Substitutions in a nanobody designed against a RelE/ParE family toxin

The target was a type II toxin-antitoxin system RelE/ParE family toxin from Devosia, possibly a single domain of it.

Target sequence: MKQRSVILLESAKRDLRDLTIWLAKEVSPAVARRYVDNVQSRIATLHLGAERGTIRDAGRALRVIGILPRTSLVFSVDDSHVYILRVLHGGQLFEFDDGDDQVDP

Starting nanobody, numbered sequentially along the chain: EVQLVESGGGVVQPGGSLRLSCVASRITISSNAMAWYRQTPGNQRDWLATIISETFIRYADSVKGRFTVSRDNAKNTVYLQMNSLRPEDTALYYCRDYNYGYWGQGTLVTVSS

Predicted starting complex, target first:
């Protein structure tokens, strides 16, 4: 397997911040920390075997994988990097080129 | 508020060239996956090119070799250089931010004798 550096784009960092704030408010700070730590651990696994998941755009640039029951990643892969574009939770929507329906874990 | 503003469209003869610009506000294009599309009346938008990084650039077969996407991070601008233009390239051209799904309002390119 190729090894790659995993890079969170600013949009993905914002998604994680928003998820943390939402969980801390709706459940508890402890639950939010544990859940977001788990999400970050799953993201880190993409340094190996990142060419997985469903290709979901006309340019074949974007991939989607469910990493937890209610959390999906939108990401792209080149020879040396994995770029995490979004961390989607619950019913959050991401518009894809191929006319597919919304991404929902 | 995130805005994408395309410019540079116009009327050009077949075989000519145009450079389109997409200026972004409230997002940093060097941190985002950016794309160009075009649309003719009655049809869906067609993907043309995507740039994610300096090493990850993709083109649709219909424009490969004729169009080049690039960006200038200092100006927060994505470009589409269009060469060897043909009448079938006549369309409304859009830039798009994949990270959030924002679209610009488009710039019209007309290729006619």
């Amino acid at each position: 397997m190729k090894q790659r550096s995993v890079i969170l784009l600013e949009s993905a960092k914002r998604d994680l911040r928003d998820l943390t704030i939402w969980l801390a408010k709706e459940v508890s700070p402890a639950v939010a920390r544990r859940y977001v730590d788990n999400v970050q651990s799953r993201i880190a696994t993409l340094h190996l075997g990142a060419e997985r998941g469903t290709i979901r755009d006309a340019g074949r640039a974007l991939r989607v994988i469910g990493i937890l029951p209610r959390t999906s990643l939108v990401f792209s892969v080149d020879d040396s990097h994995v770029y995490i574009l979004r961390v989607l939770h619950g019913g959050q929507l991401f518009e894809f080129d191929d006319g597919d329906d919304q991404v929902d874990p | 508020e995130v805005q994408l503003v395309e410019s540079g469209g116009g009327v050009v003869q077949p075989g000519g060239s145009l450079r389109l610009s997409c200026v972004a506000s409230r997002i940093t294009i060097s941190s985002n996956a950016m794309a160009w599309y075009r649309q003719t009346p009655g049809n869906q938008r067609d993907w043309l090119a995507t740039i994610i990084s300096e090493t990850f650039i993709r083109y649709a077969d219909s424009v490969k070799g004729r169009f080049t996407v690039s960006r200038d991070n200092a100006k927060n601008t994505v470009y589409l250089q269009m060469n060897s233009l043909r009448p079938e390239d006549t369309a409304l051209y859009y830039c798009r931010d994949y990270n959030y799904g924002y679209w610009g309002q488009g710039t019209l390119v007309t290729v006619s004798s």

Every structure and outcome here was computed by a predictive model, not measured.

The first mutant paired Thr55→Asn in CDR2 with Asn99→Phe in CDR3, and it underperformed the starting design in silico. Thr55 had hydrogen-bonded to target Asp78, and Asn99 to target Ser11 beside Leu85. Phenylalanine has no side-chain hydrogen bond to offer and may have been too bulky, but the mutant could not be placed reliably on the target.

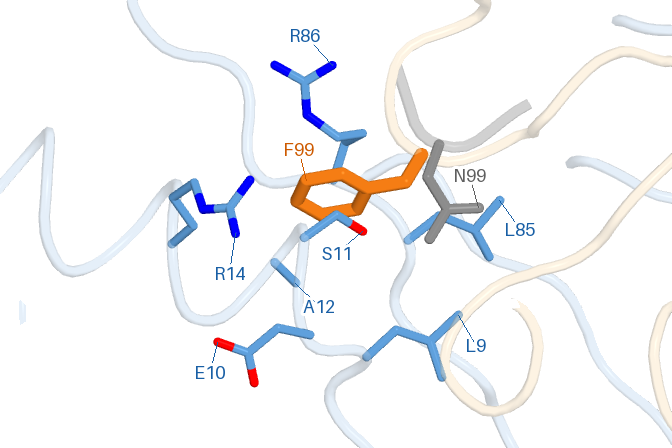
Asn99→Phe is overlaid on the earlier pose near target Ser11, Leu85 and Arg86, with the old side chain gray, the new one orange and target residues blue. Each close-up shows one of several predicted models, with close polar atoms joined by dashes; the discussion ignores those that don't recur across predictions.

Arg58→Ser in CDR2, with Tyr98→Trp and Tyr100→Leu in CDR3, was far inferior by the score. Arg58 had bonded to the backbone of target Arg60, Tyr98 had rested on target Leu62, and Tyr100 had bonded to target Arg14. No dependable pose emerged, perhaps because two polar contacts were disturbed at once.

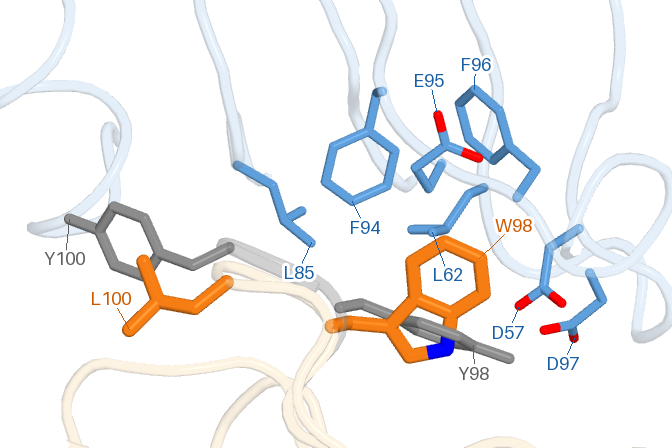
Tyr98→Trp and Tyr100→Leu are shown with target Leu62, Leu85 and Phe94.

Ser53→Pro in CDR2, together with Tyr98→Phe, was expected to hurt. Proline removed the hydroxyl of a serine that had bonded to target Tyr83, and it could also have strained the loop. Phenylalanine kept the ring that had met target Leu62, but with the pose uncertain, neither could be cleared.

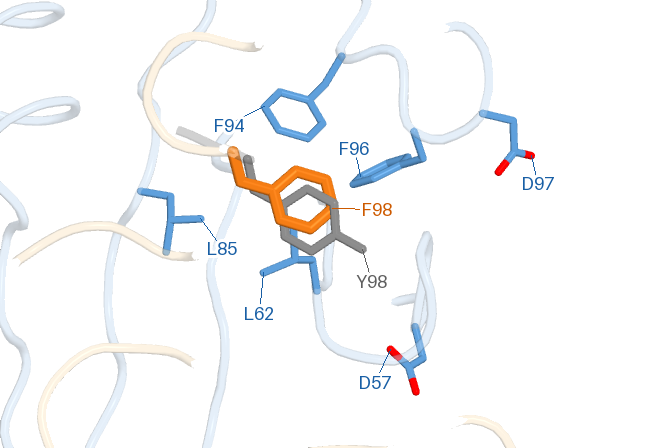
Tyr98→Phe is shown among target Leu62, Leu85 and Phe94.

Thr55→Asp and Phe56→Ile, neighbors in CDR2, underperformed and left the pose unresolved. Aspartate would have put a negative charge beside target Asp78, the threonine's former partner. Isoleucine replaced a ring that had covered target Ala61, Ser76 and Asp78.

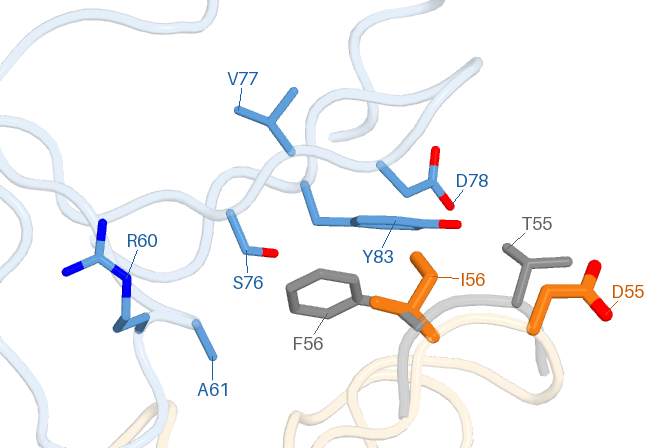
Thr55→Asp and Phe56→Ile are overlaid on the earlier pose near target Ala61, Ser76 and Asp78.

Arg58→Ala with Tyr100→Asp was expected to hurt badly. Alanine could not reproduce the bond to the backbone of target Arg60. Aspartate might have suited target Arg14 in charge, but it lacked the tyrosine's reach and its broad surface against target Ser11. No trustworthy complex was available to test that reading.

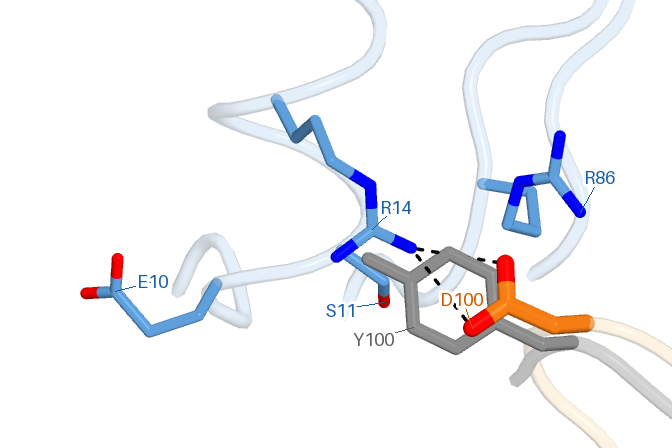
Tyr100→Asp is shown with target Ser11 and Arg14.

The mutant carrying Ser53→Phe and Arg58→Val also fell far short in silico, again without a reliable pose. Both side chains had made hydrogen bonds, to target Tyr83 and the target Arg60 backbone respectively, which their nonpolar replacements could not do.

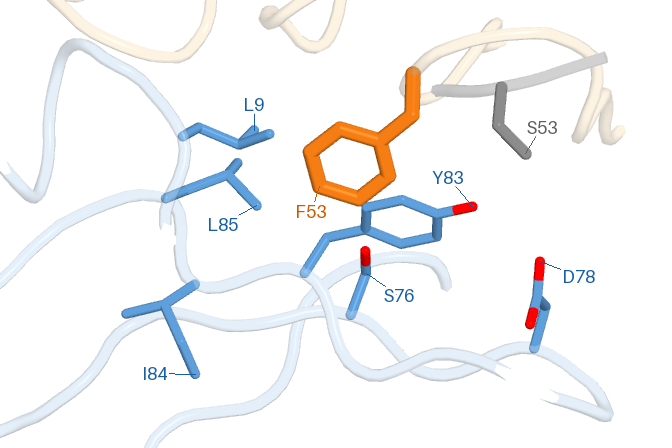
Ser53→Phe is overlaid on the earlier pose near target Leu9, Tyr83 and Leu85.

Thr55→Ser with Asn99→Thr was about level with the starting design by the score. Ser55 gave up the bond to target Asp78 and only grazed that area. Thr99 lost the hydrogen bond to target Ser11 but still lay against it and kept the backbone bond to target Arg86. New bonds from nanobody Ser31 to target Glu10 and nanobody Tyr37 to target Arg60 may have compensated. The starting design remained the current lead.

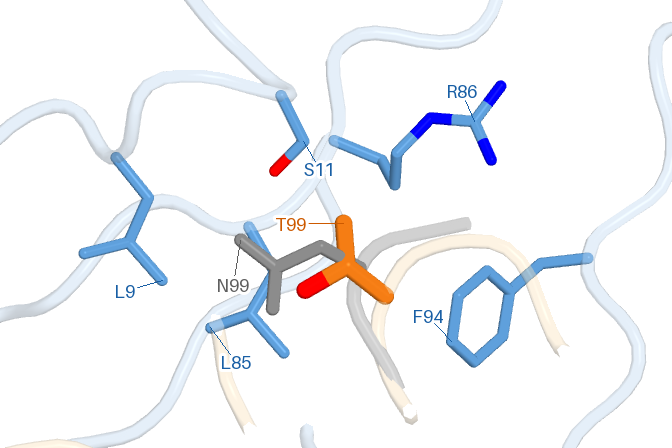
Asn99→Thr is shown with target Ser11, Leu85 and Arg86.

Thr55→Val and Tyr100→Gly together proved inferior by the score. Valine kept threonine's shape without the hydroxyl that had met target Asp78, while glycine removed the entire side chain that had engaged target Ser11 and Arg14. The placement was too uncertain to say which mattered.

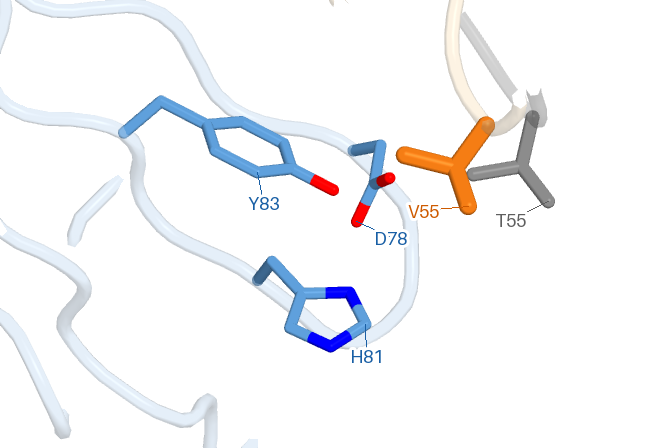
Thr55→Val is overlaid on the earlier pose near target Asp78, His81 and Tyr83.

Asn99→Ala and Gly101→Pro, both in CDR3, outperformed the starting design in silico, and this mutant became the current lead. Ala99 stayed against target Ser11, and its backbone now bonded to target Arg14. Nanobody Tyr98 took up a backbone bond to target Arg86 and a contact with Phe94, although nanobody Arg96 lost its salt bridge to target Glu95. Gly101 had only brushed Glu95, and Pro101 made no consistent contact, so any contribution from it probably came through the shape of the loop.

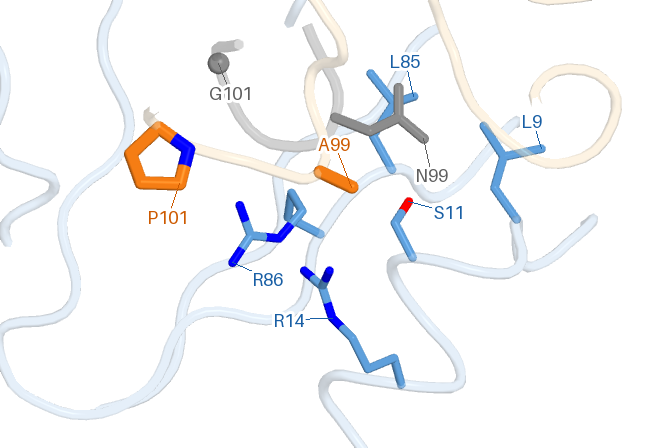
Asn99→Ala and Gly101→Pro are shown with target Ser11, Arg14 and Arg86.

Thr55→Ser with Arg58→Asn underperformed the current lead. Both positions were by now peripheral, with Thr55 skimming target Tyr83 and Arg58 skimming target Ala61, and neither replacement made a firm contact. Nanobody Tyr37 and Arg96 lost their interactions with target Asp97, which new contacts with target Arg60 and Asp98 apparently did not offset.

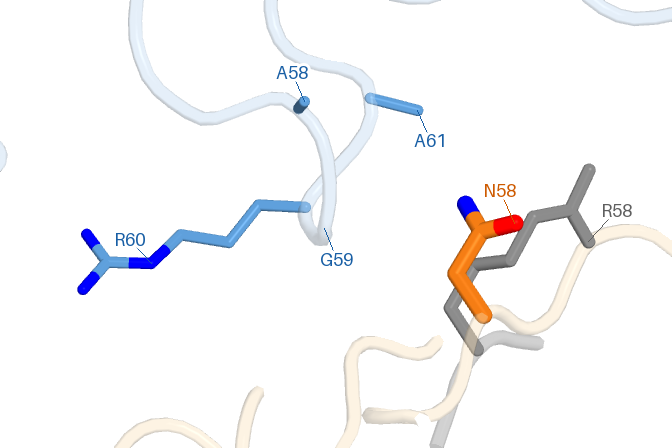
Arg58→Asn is shown beside target Gly59, Arg60 and Ala61.

Ala33→Val in CDR1 and Ile52→Val in CDR2 were expected to hurt substantially. The valines kept the original partners, target Leu85 and Tyr83 respectively. However, nanobody Ser53 lost its bond to Tyr83, Phe56 left target Ser76, and Arg96 lost its salt bridge to target Asp97. Adding bulk at one position and trimming it at the other may have changed how the nanobody sat on the target's strands.

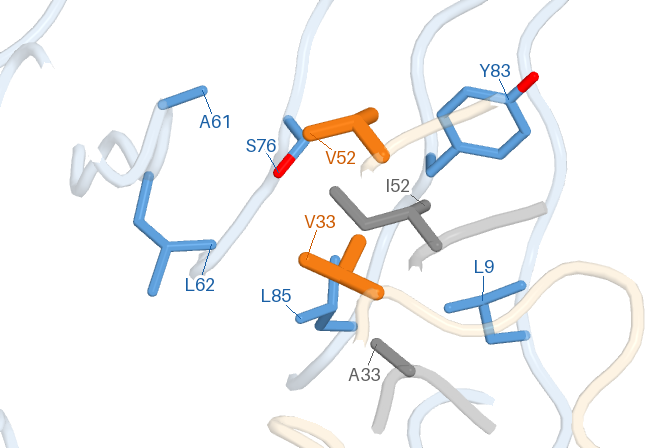
Ala33→Val and Ile52→Val are shown with target Tyr83 and Leu85.

Thr50→Val in CDR2, combined with Tyr98→Leu, was superior by the score, and both were carried into the current lead. Val50 lightly touched target Ala58 and Ala61, where threonine had made no lasting contact. Leu98 exchanged the tyrosine's contacts with target Leu62, Leu85 and Phe94 for one with Ala58. Nanobody Ala99 settled against target Arg86, and Tyr100 against target Ser11. Aliphatic side chains may suit this nonpolar patch, though the contacts only partly explained the gain.

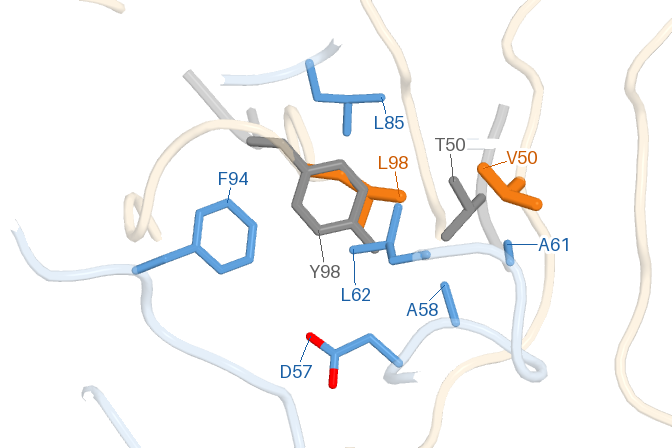
Thr50→Val and Tyr98→Leu are shown with target Ala58, Ala61 and Leu62.

Reverting with Val50→Thr while adding Thr55→Ser and Ala99→Ser was expected to hurt. Ser55 gained a hydrogen bond to target Tyr83 and Ser99 one to target Ser11, but Thr50 lost touch with the target, and nanobody Trp47 and Leu98 both left target Ala58. The added hydrogen bonds may have been worth less than the lost nonpolar contact.

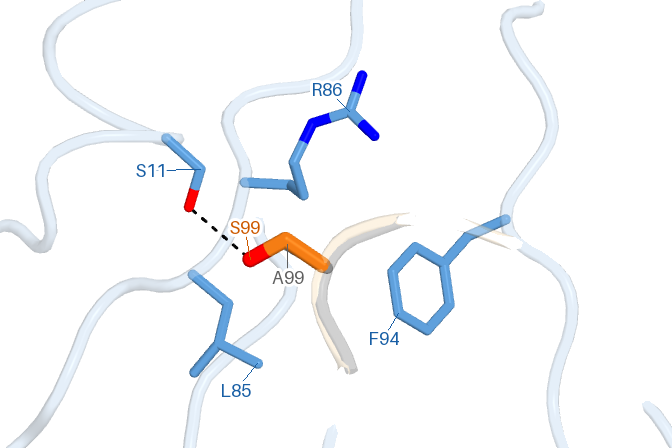
Ala99→Ser is shown with target Ser11, Leu85 and Arg86.

Thr55→Val, Phe56→Thr and Tyr100→Val underperformed by a wide margin, with no credible pose. Thr55 had been marginal, but Phe56 had spread over target Ala61, Ser76, Val77, Asp78 and Tyr83, and Tyr100 had engaged target Ser11 and Arg14. Shrinking both aromatic residues plausibly weakened two separate parts of the modelled interface.

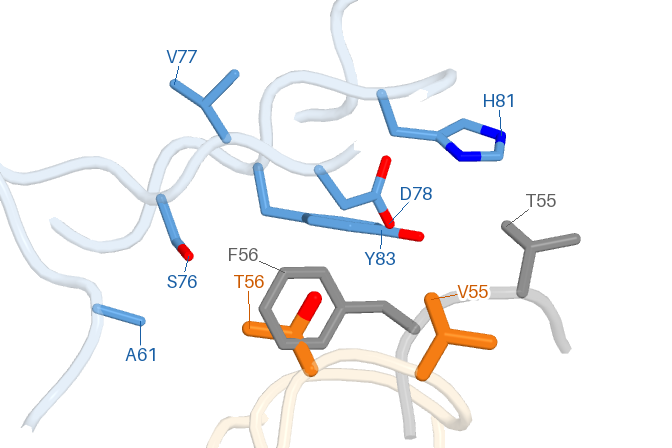
Thr55→Val and Phe56→Thr are shown with target Ser76, Asp78 and Tyr83.

Ser53→Arg with Arg96→Asp in CDR3 was far inferior by the score, and the nanobody adopted a different pose. Ser53 had bonded to target Tyr83, whereas Arg53 lay against target Ile21, close to the like charge of Arg17. Arg96 had held the backbone of target Glu95 and formed a salt bridge with Asp97. Asp96 found no stable partner, consistent with repulsion from that acidic tail.

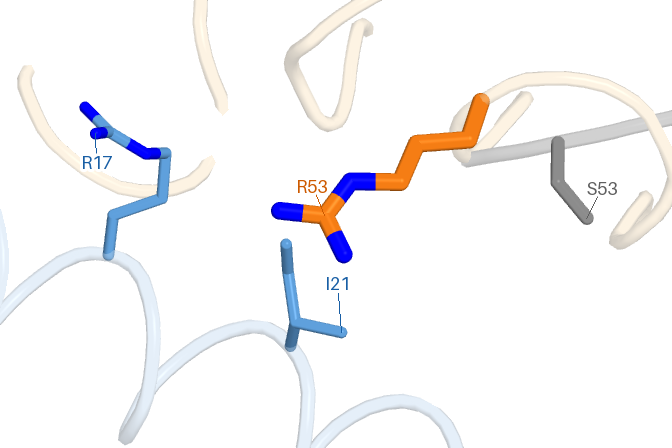
Ser53→Arg is shown near target Arg17 and Ile21, with the old binder overlaid on the new pose.

Ile52→Met, Arg58→Asn and Ala99→Gln were expected to hurt considerably, and this mutant also docked differently. Position 52 moved from target Tyr83 to Leu23 and Tyr35, position 58 from the edge of target Asp78 to Val31 and Arg34, and position 99 from target Arg86 to Arg70. Methionine or glutamine may have fitted the original site poorly.

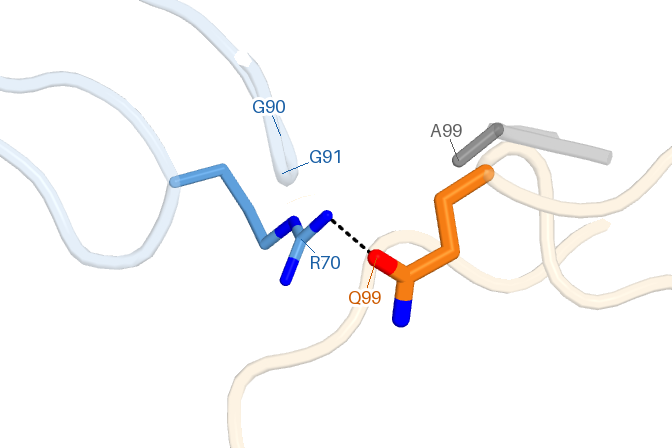
Ala99→Gln is shown near target Arg70, Gly90 and Gly91, with the old binder overlaid on the new pose.

Ser31→Lys and Ala33→Met in CDR1, with Ser53→Asp, underperformed heavily in another altered pose. The original residues had met target Glu10, Leu85 and Tyr83, respectively. Lys31 and Asp53 now leaned on target Pro69, and Met33 on target Tyr35. Three small residues had grown at once, so crowding was a reasonable suspicion.

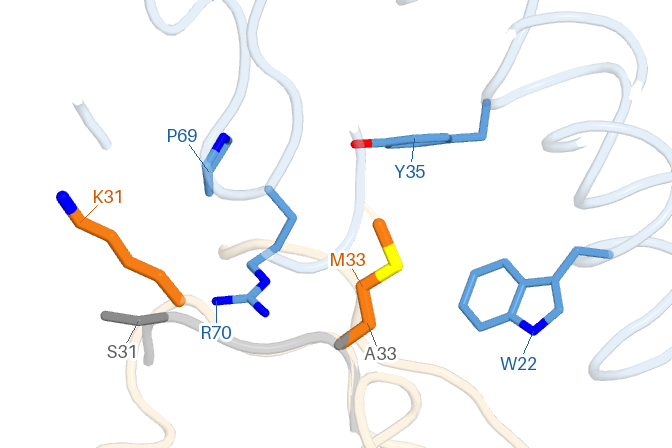
Ser31→Lys and Ala33→Met are shown near target Tyr35 and Pro69, with the old binder overlaid on the new pose.

Ser31→Arg, Arg58→Gln and Ala99→Gln gave a mutant that was much inferior by the score and again repositioned. Position 31 traded its backbone bond to target Glu10 for one to Arg70, and Gln58 lay against target Val31 and Arg34. Gln99 had left target Arg86 and made only glancing contacts. Both mutants with Gln99 changed pose, suggesting limited room there, although neither isolated it.

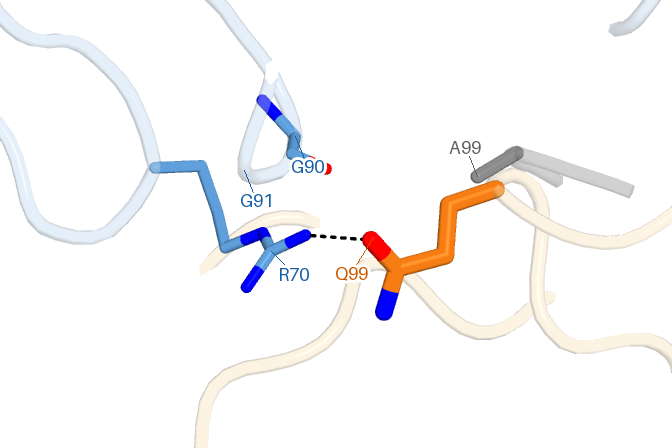
Ala99→Gln is shown beside target Arg70, Gly90 and Gly91, with the old binder overlaid on the new pose.

Ser31→Gly, Phe56→Asn and Arg58→Asn outperformed the current lead in silico and were kept. Gly31 preserved the backbone-to-backbone bond with target Glu10, which needed no side chain. Asn56 replaced the ring's broad contact with a hydrogen bond to target Ser76. Asn58 lay against target Arg60, perhaps a more comfortable neighbor for a neutral amide than for another arginine. In the framework, Tyr37 switched from target Asp97 to the Phe96 backbone, and Arg45 engaged target Asp98. Asn58 had also appeared in two inferior mutants, so the credit belonged to the combination.

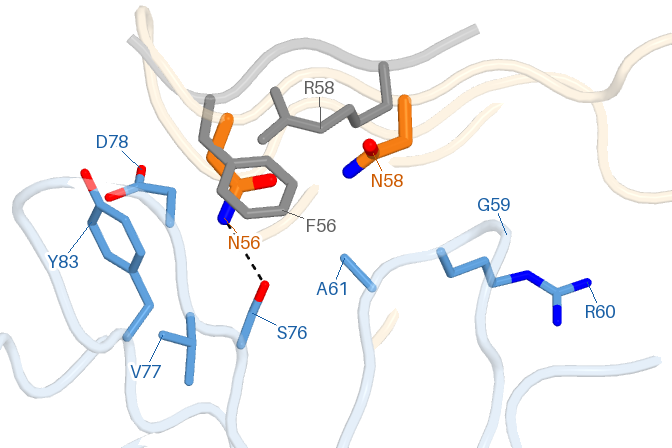
Phe56→Asn and Arg58→Asn are shown with target Arg60, Ser76 and Asp78.

That mutant was the best overall, far superior to the start by the score and with a confidently predicted interface. It carried Ser31→Gly, Thr50→Val, Phe56→Asn, Arg58→Asn, Tyr98→Leu, Asn99→Ala and Gly101→Pro.

Final nanobody: EVQLVESGGGVVQPGGSLRLSCVASRITISGNAMAWYRQTPGNQRDWLAVIISETNINYADSVKGRFTVSRDNAKNTVYLQMNSLRPEDTALYYCRDLAYPYWGQGTLVTVSS

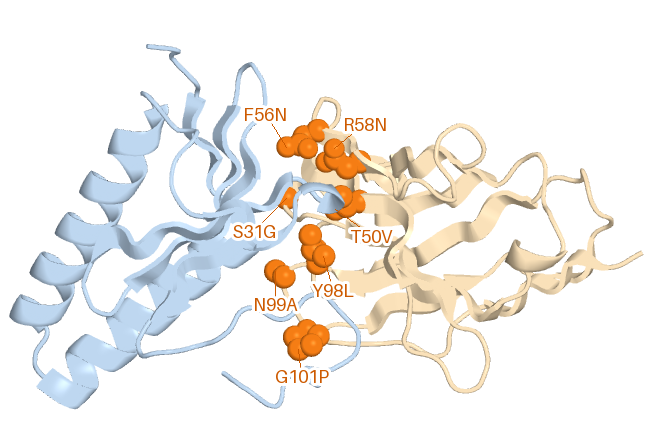
The final complex is shown with the target pale blue, the binder pale orange and side chains that differ from the start as orange spheres.

The predictions favored a close fit to the target's strands: nanobody Ala33 against target Leu85, Ile52 and Ser53 against target Tyr83, and a small residue at 99 whose backbone could bond to target Arg86. Beside these, they favored Gly31 and Tyr100 at the target helix bearing Glu10, Ser11 and Arg14, with proline at 101. Around target Arg60 and Leu62, the preferred combination was nanobody Trp47, aliphatic residues at 50 and 98, and a neutral Asn58. Polar Thr55 and Asn56 suited target Asp78 and Ser76, while nanobody Arg45 and Arg96 complemented the target's acidic tail.

The predictions disfavored mutants with larger side chains at nanobody positions 31, 33, 53 or 99, an acid at 55 or 96, or any tested replacement of Ile52 or Tyr100. Since every substitution came with others, these preferences were inferred from combinations.